The target is a TIGR02450 family Trp-rich protein, possibly a single domain of it: MHLPARNPLSANKLLNSKWTAALPVNKEKHFIVIKVIEPDTPGAPVTEVELQAVHSQRIQTLPWRALRDASVWRQGWV

The starting design is a 93-residue minibinder: QKLSYETLLKKAEKAGEEGDADSWVVLWFEIFKNAPSKKELEKRIANLKKIADKKPEAKKEADIIEKDMKRPKGISDPELLSLLVKIYKALNQ

In silico complex, binder last:
Amino acid sequence: MHLPARNPLSANKLLNSKWTAALPVNKEKHFIVIKVIEPDTPGAPVTEVELQAVHSQRIQTLPWRALRDASVWRQGWV
Amino acid sequence: QKLSYETLLKKAEKAGEEGDADSWVVLWFEIFKNAPSKKELEKRIANLKKIADKKPEAKKEADIIEKDMKRPKGISDPELLSLLVKIYKALNQ
């Protein structure tokens, strides 16, 4: 067995990044990062983004590092 | 492999015929972002406006896309997607 593949991603490339759910639920297949959430503490690293489902327009907040999991997210709209 | 521009056009038409809202929105977005010339972009905007003409609410949103694309900074990705969703919903209600 080997570790799951990880998407290449860094905090400075988050805004407007495009994602495809590997296993779509509720017909939400394509997503876009619409906001990078600024931490309350000045100088602290970015931890969260707002990810929007393109079709439903539903917005969820998640840790941006969750997007690195290639078993859940494919990079780009595929 | 990245889809060719011509394939984007064909797939967007098919998505509309099949009622595939998610694909329709993404494919029209990609058409507008990958049009090979300003003339082709203007042609695609006119085409969307003609499709949207069937419903006043859809026409309104298509006119906004055309207007906002002419701004010096253009239209943002989230704004374009939001307007495309509104057009699709209006056309399919």
């Amino acid at each position: 067995m080997h570790l799951p593949a990880r998407n290449p991603l860094s905090a400075n490339k988050l805004l407007n990044s495009k994602w495809t759910a590997a296993l779509p639920v509720n017909k939400e297949k394509h997503f876009i990062v619409i906001k990078v959430i600024e931490p309350d503490t000045p100088g602290a690293p970015v931890t969260e983004v707002e990810l929007q489902a393109v079709h439903s327009q539903r917005i969820q907040t998640l840790p941006w590092r969750a997007l690195r999991d290639a078993s859940v997210w494919r990079q780009g709209w595929v | 492999q990245k889809l060719s521009y011509e394939t984007l056009l064909k797939k967007a038409e098919k998505a509309g015929e099949e009622g595939d809202a998610d694909s329709w929105v993404v494919l029209w977005f990609e058409i507008f972002k990958n049009a090979p010339s300003k003339k082709e972009l203007e042609k695609r905007i006119a085409n969307l406006k003609k499709i949207a003409d069937k419903k006043p609410e859809a026409k309104k949103e298509a006119d906004i896309i055309e207007k906002d694309m002419k701004r010096p900074k253009g239209i943002s990705d989230p704004e374009l997607l939001s307007l495309l969703v509104k057009i699709y919903k209006a056309l399919n209600q």

The site combines target strand residues, including Lys18, His30, Ile32, Ile34 and Gln57, with the loop residues Val54, His55 and Trp77. The binder meets them with helix 2 (Ala21, Asp22, Val25, Val26, Phe29) and helix 5 (Asp77, Pro78, Leu81, Ser82, Val85).

All structures and binding effects here are computed, and none has been tested experimentally. Each step makes replacements in the best binder so far, called the reference.

## Step 1: Phe29→Leu + Leu81→Pro

The binder's Phe29 rests against target Lys18 and Trp77, and its Leu81 against target Ile32, Val54 and Trp77. With both replaced, the binder is predicted to bind far more loosely. No reliable bound arrangement emerges. Proline may distort helix 5 while leucine removes an aromatic surface, but the effects cannot be separated.

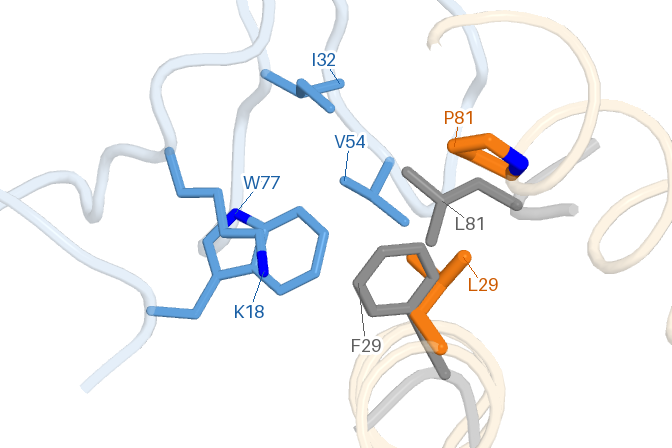
Leu81→Pro and Phe29→Leu beside target Lys18, Ile32, Val54 and Trp77, with old side chains gray, new ones orange and target residues blue. Here and below, any dashes link polar atoms that lie close in one sampled model; only those that persist from model to model count as bonds in the text.

## Step 2: Phe29→Lys + Val85→Arg

Phe29 changes again, now with Val85, which touches target Gln57. Judged against the reference, this variant's modeled hold is far looser. Its placement is uncertain. Added positive charge may be unwelcome, particularly where lysine replaces a ring beside target Lys18.

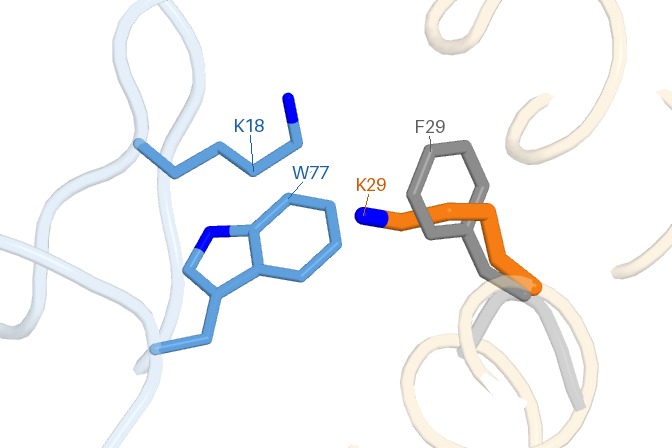
Phe29→Lys overlaid on the reference pose, near target Lys18 and Trp77.

## Step 3: Phe29→Leu + Lys89→Arg

The Phe29 replacement is paired with one at Lys89, a helix 5 residue that grazes target His55 and Gln57. This binder is predicted to underperform the reference, which remains the starting design.

Leu29 keeps target Trp77 but loses Lys18. The binder's Arg89 hydrogen-bonds to the backbone of target His55, and its Glu30 forms a salt bridge with target Lys18. These polar gains apparently cannot repay the loss of the ring.

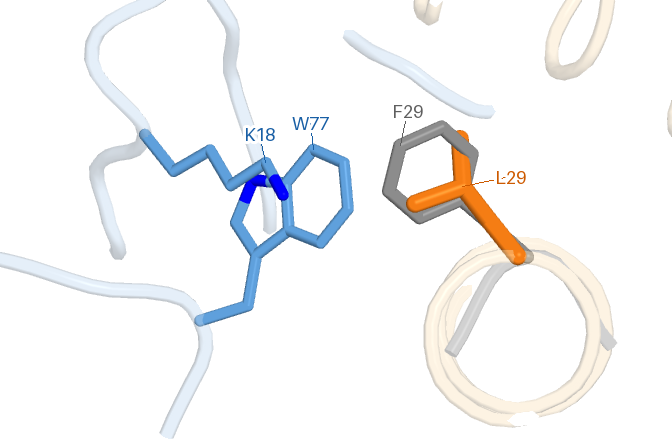
Phe29→Leu beside target Lys18 and Trp77.

## Step 4: Val25→Ile

Val25, on helix 2, lies against target Val54. The replacement yields a tighter predicted binder, which becomes the reference. Ile25 keeps target Val54 and also reaches His55, while binder Glu30 now touches target Trp77. Isoleucine preserves valine's branched shape and adds a carbon, which probably fills spare room beside the target loop.

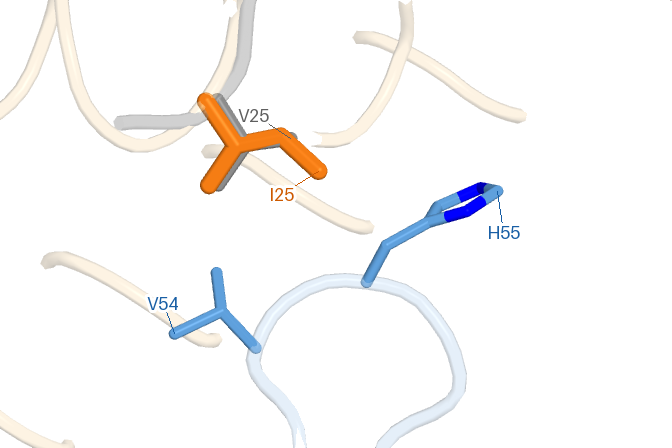
Val25→Ile beside target Val54 and His55.

## Step 5: Met69→Leu + Ser82→Ala

Met69, on helix 4, has no lasting contact with the target, and Ser82 only brushes target Gln57 in this reference. Once both are replaced, the binder is expected to bind more tightly, and both carry forward.

Leu69 and Ala82 behave like their predecessors, so contacts do not explain the gain. Alanine's preference for helices might steady helix 5, but neither replacement is tested alone.

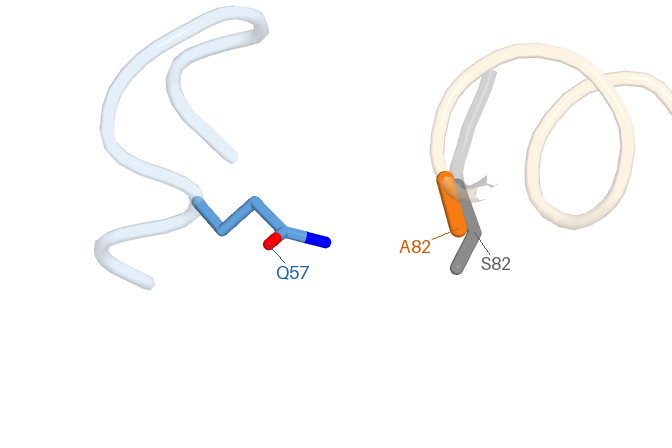
Ser82→Ala beside target Gln57.

## Step 6: Asp22→Lys + Phe29→Asn

Asp22 hydrogen-bonds to target His30 and leans on both it and His55; binder Phe29 still meets target Lys18 and Trp77. Against the reference, the computed hold is much looser. The model finds no convincing way to seat the variant. Both reversing the charge of a hydrogen-bond acceptor and making an aromatic position polar could contribute.

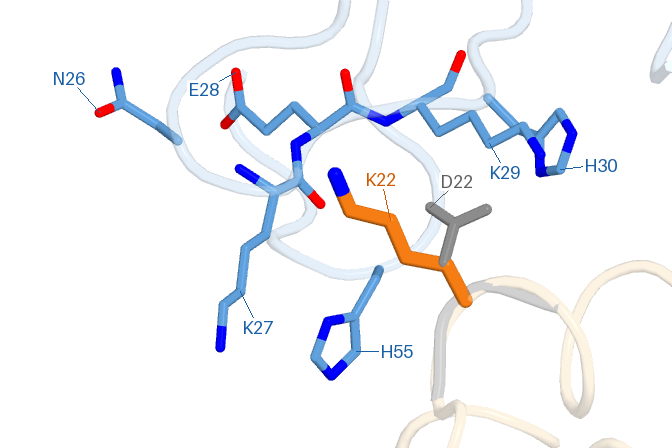
Asp22→Lys overlaid on the reference pose, near target Lys27, Glu28, Lys29, His30 and His55.

## Step 7: Leu81→Met

Leu81 sits in the hydrophobic patch formed by target Ile32, Val54 and Trp77. The methionine variant falls far short of the reference in predicted binding. Met81 retains only target Val54, and binder Glu30 loses target Trp77. Hydrophobicity alone seems insufficient: leucine's forked end probably spans the patch in a way an unbranched chain does not.

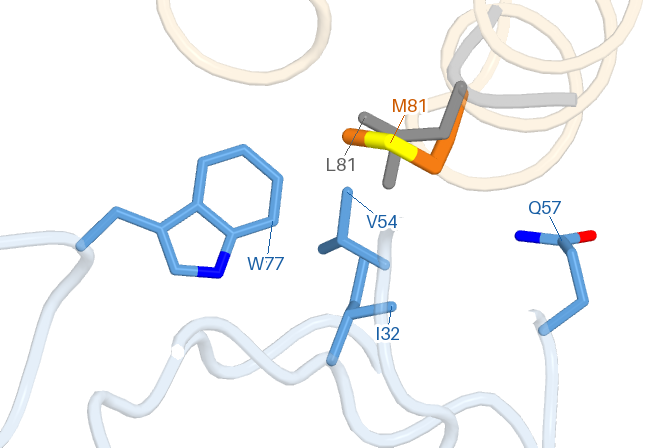
Leu81→Met among target Ile32, Val54, Gln57 and Trp77.

## Step 8: Val26→Ala + Val85→Ile

Val26 contacts target His30, Val54 and Trp77, and Val85 contacts target Gln57. The resulting binder is modeled as looser than the reference.

Ala26 loses target Val54, while Ile85 keeps target Gln57. The binder's Leu3 and Asp22 gain contacts with target Val78 and Lys29, respectively, but helix 5 loses contacts with target Asn16, Ile32 and Ile34. The binder may have shifted at that helix's expense, through either replacement.

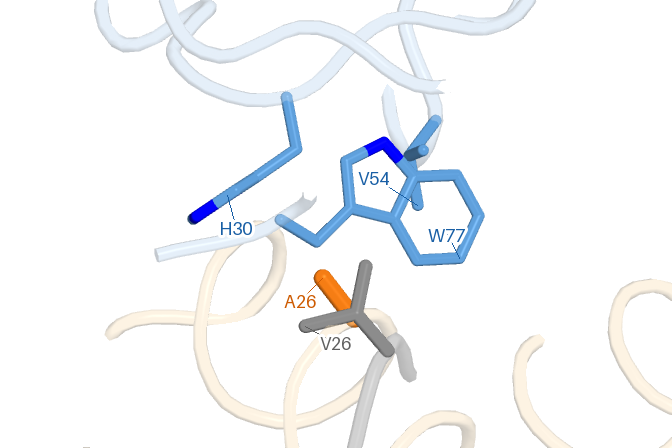
Val26→Ala beside target His30, Val54 and Trp77.

## Step 9: Ile65→Leu + Asp77→Met

Ile65, on helix 4, makes no persistent target contact. Binder Asp77 touches target Asn16 and forms a salt bridge with target Lys18. With these replacements the binder is predicted to bind more tightly, and it becomes the reference.

Leu65 stays out of the interface, while Met77 lies across target Asn16, Lys18 and Ile32. Binder Glu30 leaves target Trp77 and takes over the salt bridge, and binder Phe29 loses target Lys18. Asp22 adds packing and a backbone hydrogen bond with target Lys29. Methionine plausibly extends the nonpolar contact while the lysine keeps a charged partner, although Leu65 may also contribute.

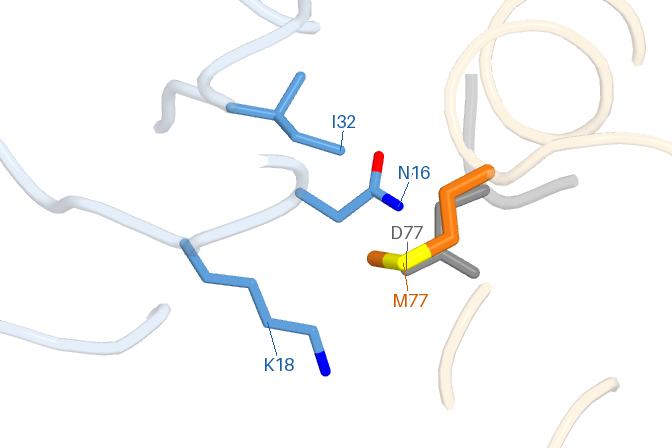
Asp77→Met beside target Asn16, Lys18 and Ile32.

## Step 10: Asp22→Ser + Pro78→Val

Asp22 now hydrogen-bonds to the backbone of target Lys29 and His30 and to the His30 side chain. Binder Pro78 touches target Ile34. Relative to the new reference, the predicted grip is far weaker. No dependable complex forms in the model. Serine may be too short to sustain those bonds, and losing proline may alter the start of helix 5.

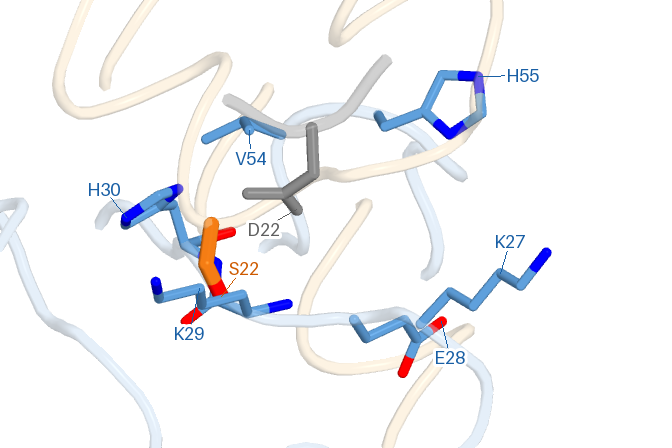
Asp22→Ser overlaid on the reference pose, near target Lys29, His30, Val54 and His55.

## Step 11: Glu30→Asp + Val85→Tyr

The binder's Glu30 pairs with target Lys18, and its Val85 meets target Gln57. The variant is computed to underperform the reference by a wide margin.

Asp30 keeps the salt bridge, and Tyr85 touches target His55 as well as Gln57. That histidine gains contact with binder Asp22 but parts from binder Ile25, and Met77 loses target Lys18. The bulky ring, the shorter acid or both may disturb neighboring packing.

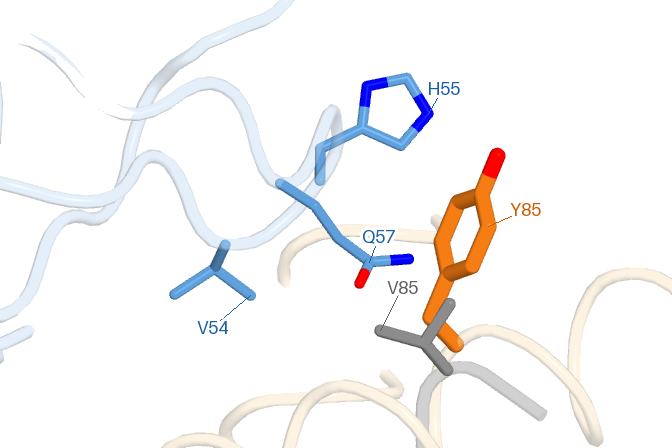
Val85→Tyr beside target Val54, His55 and Gln57.

## Step 12: Asp22→Asn + Met77→Gln

Asp22 bonds to target Lys29 and His30, while Met77 covers target Asn16, Lys18 and Ile32. Together the replacements give a much looser predicted binder than the reference. Its position on the target is unresolved. Since sizes hardly change, the likely cause is chemical: a lost negative charge, a more polar position 77, or both.

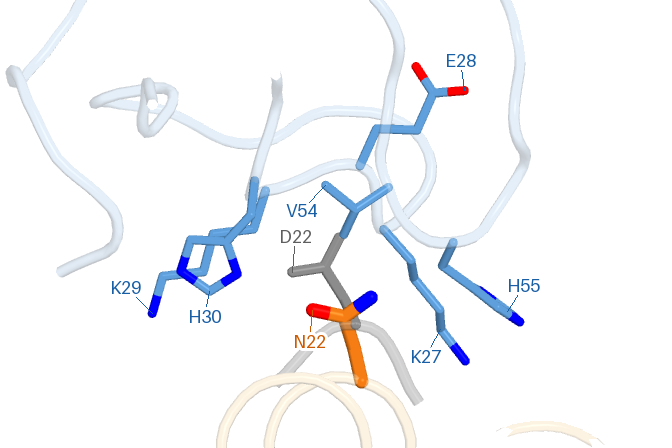
Asp22→Asn overlaid on the reference pose, near target Lys29, His30, Val54 and His55.

## Step 13: Ser23→Asn + Val85→Trp

Ser23, on helix 2, skims target His30, and Val85 adjoins target Gln57. Once they are replaced, the binder is expected to bind far more loosely. The model cannot place it with confidence. Crowding at position 85 would fit the tyrosine result too, though both large rings come with a second replacement.

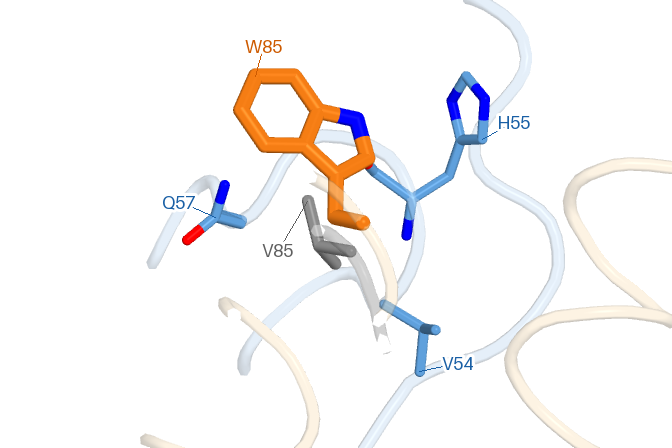
Val85→Trp overlaid on the reference pose, near target Val54, His55 and Gln57.

## Step 14: Phe29→Leu

In this reference, binder Phe29 touches only target Trp77. With leucine as the sole change, the modeled hold is far looser.

Leu29 still reaches target Trp77, and Asp22 gains target His55. However, Asp22 loses its bond to the target Lys29 backbone, Met77 loses target Asn16, and Pro78 loses target Ile34. This isolates a replacement seen in steps 1 and 3, and suggests that the ring helps seat both helices.

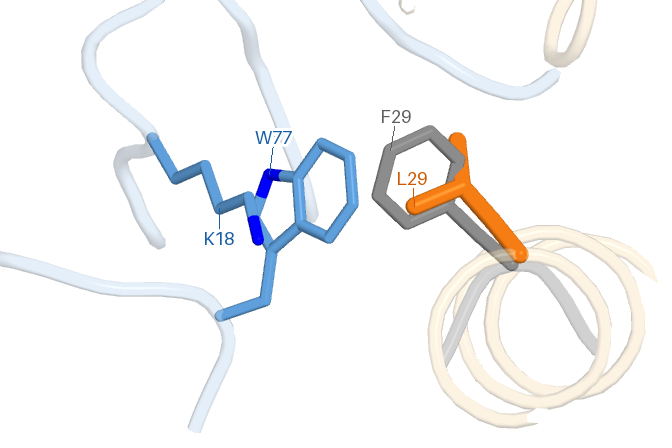
Phe29→Leu with target Lys18 and Trp77.

## Step 15: Asp22→Pro

Asp22, the hydrogen-bonding partner of target Lys29 and His30, now changes alone. The proline variant trails far behind the reference in predicted binding. It has no well-defined bound position. Proline's side chain cannot hydrogen-bond and may also reshape the backbone, but loss of the carboxylate is the explanation that fits every variant here.

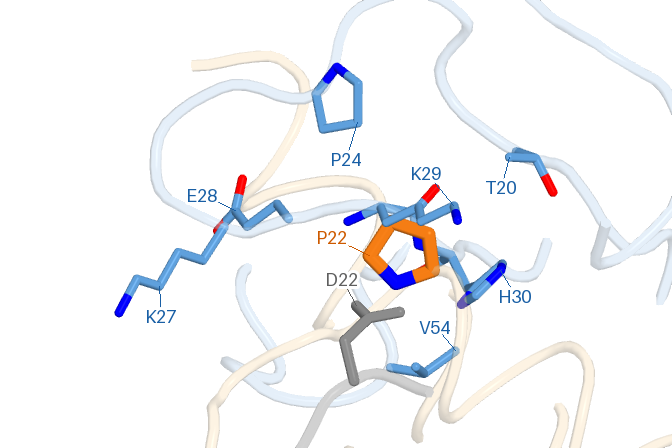
Asp22→Pro overlaid on the reference pose, near target Lys27, Glu28, Lys29, His30 and Val54.

## Step 16: Lys55→Tyr + Leu81→Val

Binder Lys55 lies in a loop without regular target contact, while Leu81 spans target Ile32, Val54 and Trp77. The resulting binder is predicted to be far looser than the reference.

Tyr55 stays clear of the interface, and Val81 reaches only target Val54. Asp22 gains target His55 but loses its bond to the target Lys29 backbone. Valine gives up the same partners as methionine in step 7, pointing to poor coverage of the patch, though Tyr55 may play a part.

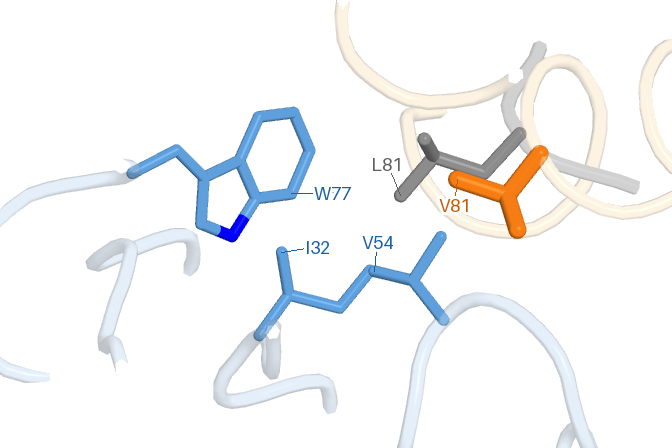
Leu81→Val among target Ile32, Val54 and Trp77.

## The final design and what the target wants

The best design comes from step 9 and carries Val25→Ile + Ile65→Leu + Met69→Leu + Asp77→Met + Ser82→Ala. It is predicted to bind far better than the start, with a confidently modeled interface.

Its sequence is: QKLSYETLLKKAEKAGEEGDADSWIVLWFEIFKNAPSKKELEKRIANLKKIADKKPEAKKEADILEKDLKRPKGISMPELLALLVKIYKALNQ

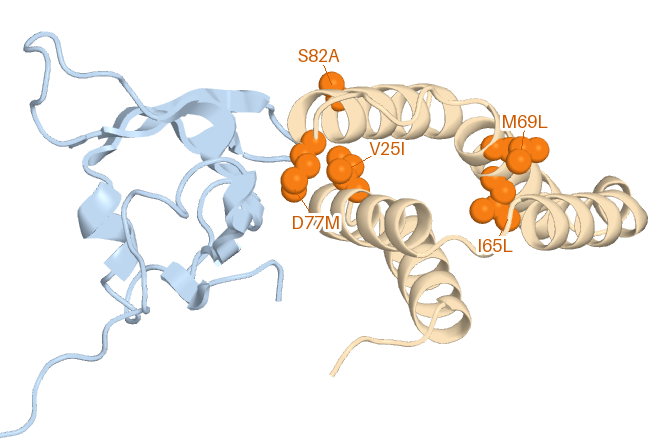
The whole final complex, with the target pale blue, the binder pale orange and side chains that differ from the start as orange spheres.

On binder helix 2, the predictions favor aspartate at 22 for hydrogen bonds to target Lys29 and His30, isoleucine at 25 against target Val54 and His55, and phenylalanine at 29 against target Trp77. Each has support from a single replacement. Valine at 26 and glutamate at 30, the latter paired with target Lys18, also seem worth keeping, on the weaker evidence of combined replacements.

On helix 5, they favor leucine at 81 to span target Ile32, Val54 and Trp77. Paired replacements suggest methionine at 77 along target Asn16, Lys18 and Ile32, proline at 78 against target Ile34, and compact residues at 82 and 85 near target Gln57. The binder's Leu65 and Leu69 accompany predicted gains, but their own contributions are unknown.

The predictions argue against removing the carboxylate at 22 or the ring at 29, reshaping Leu81, and probably placing large side chains at 85. New contacts elsewhere do not make up for those changes in any variant modeled here.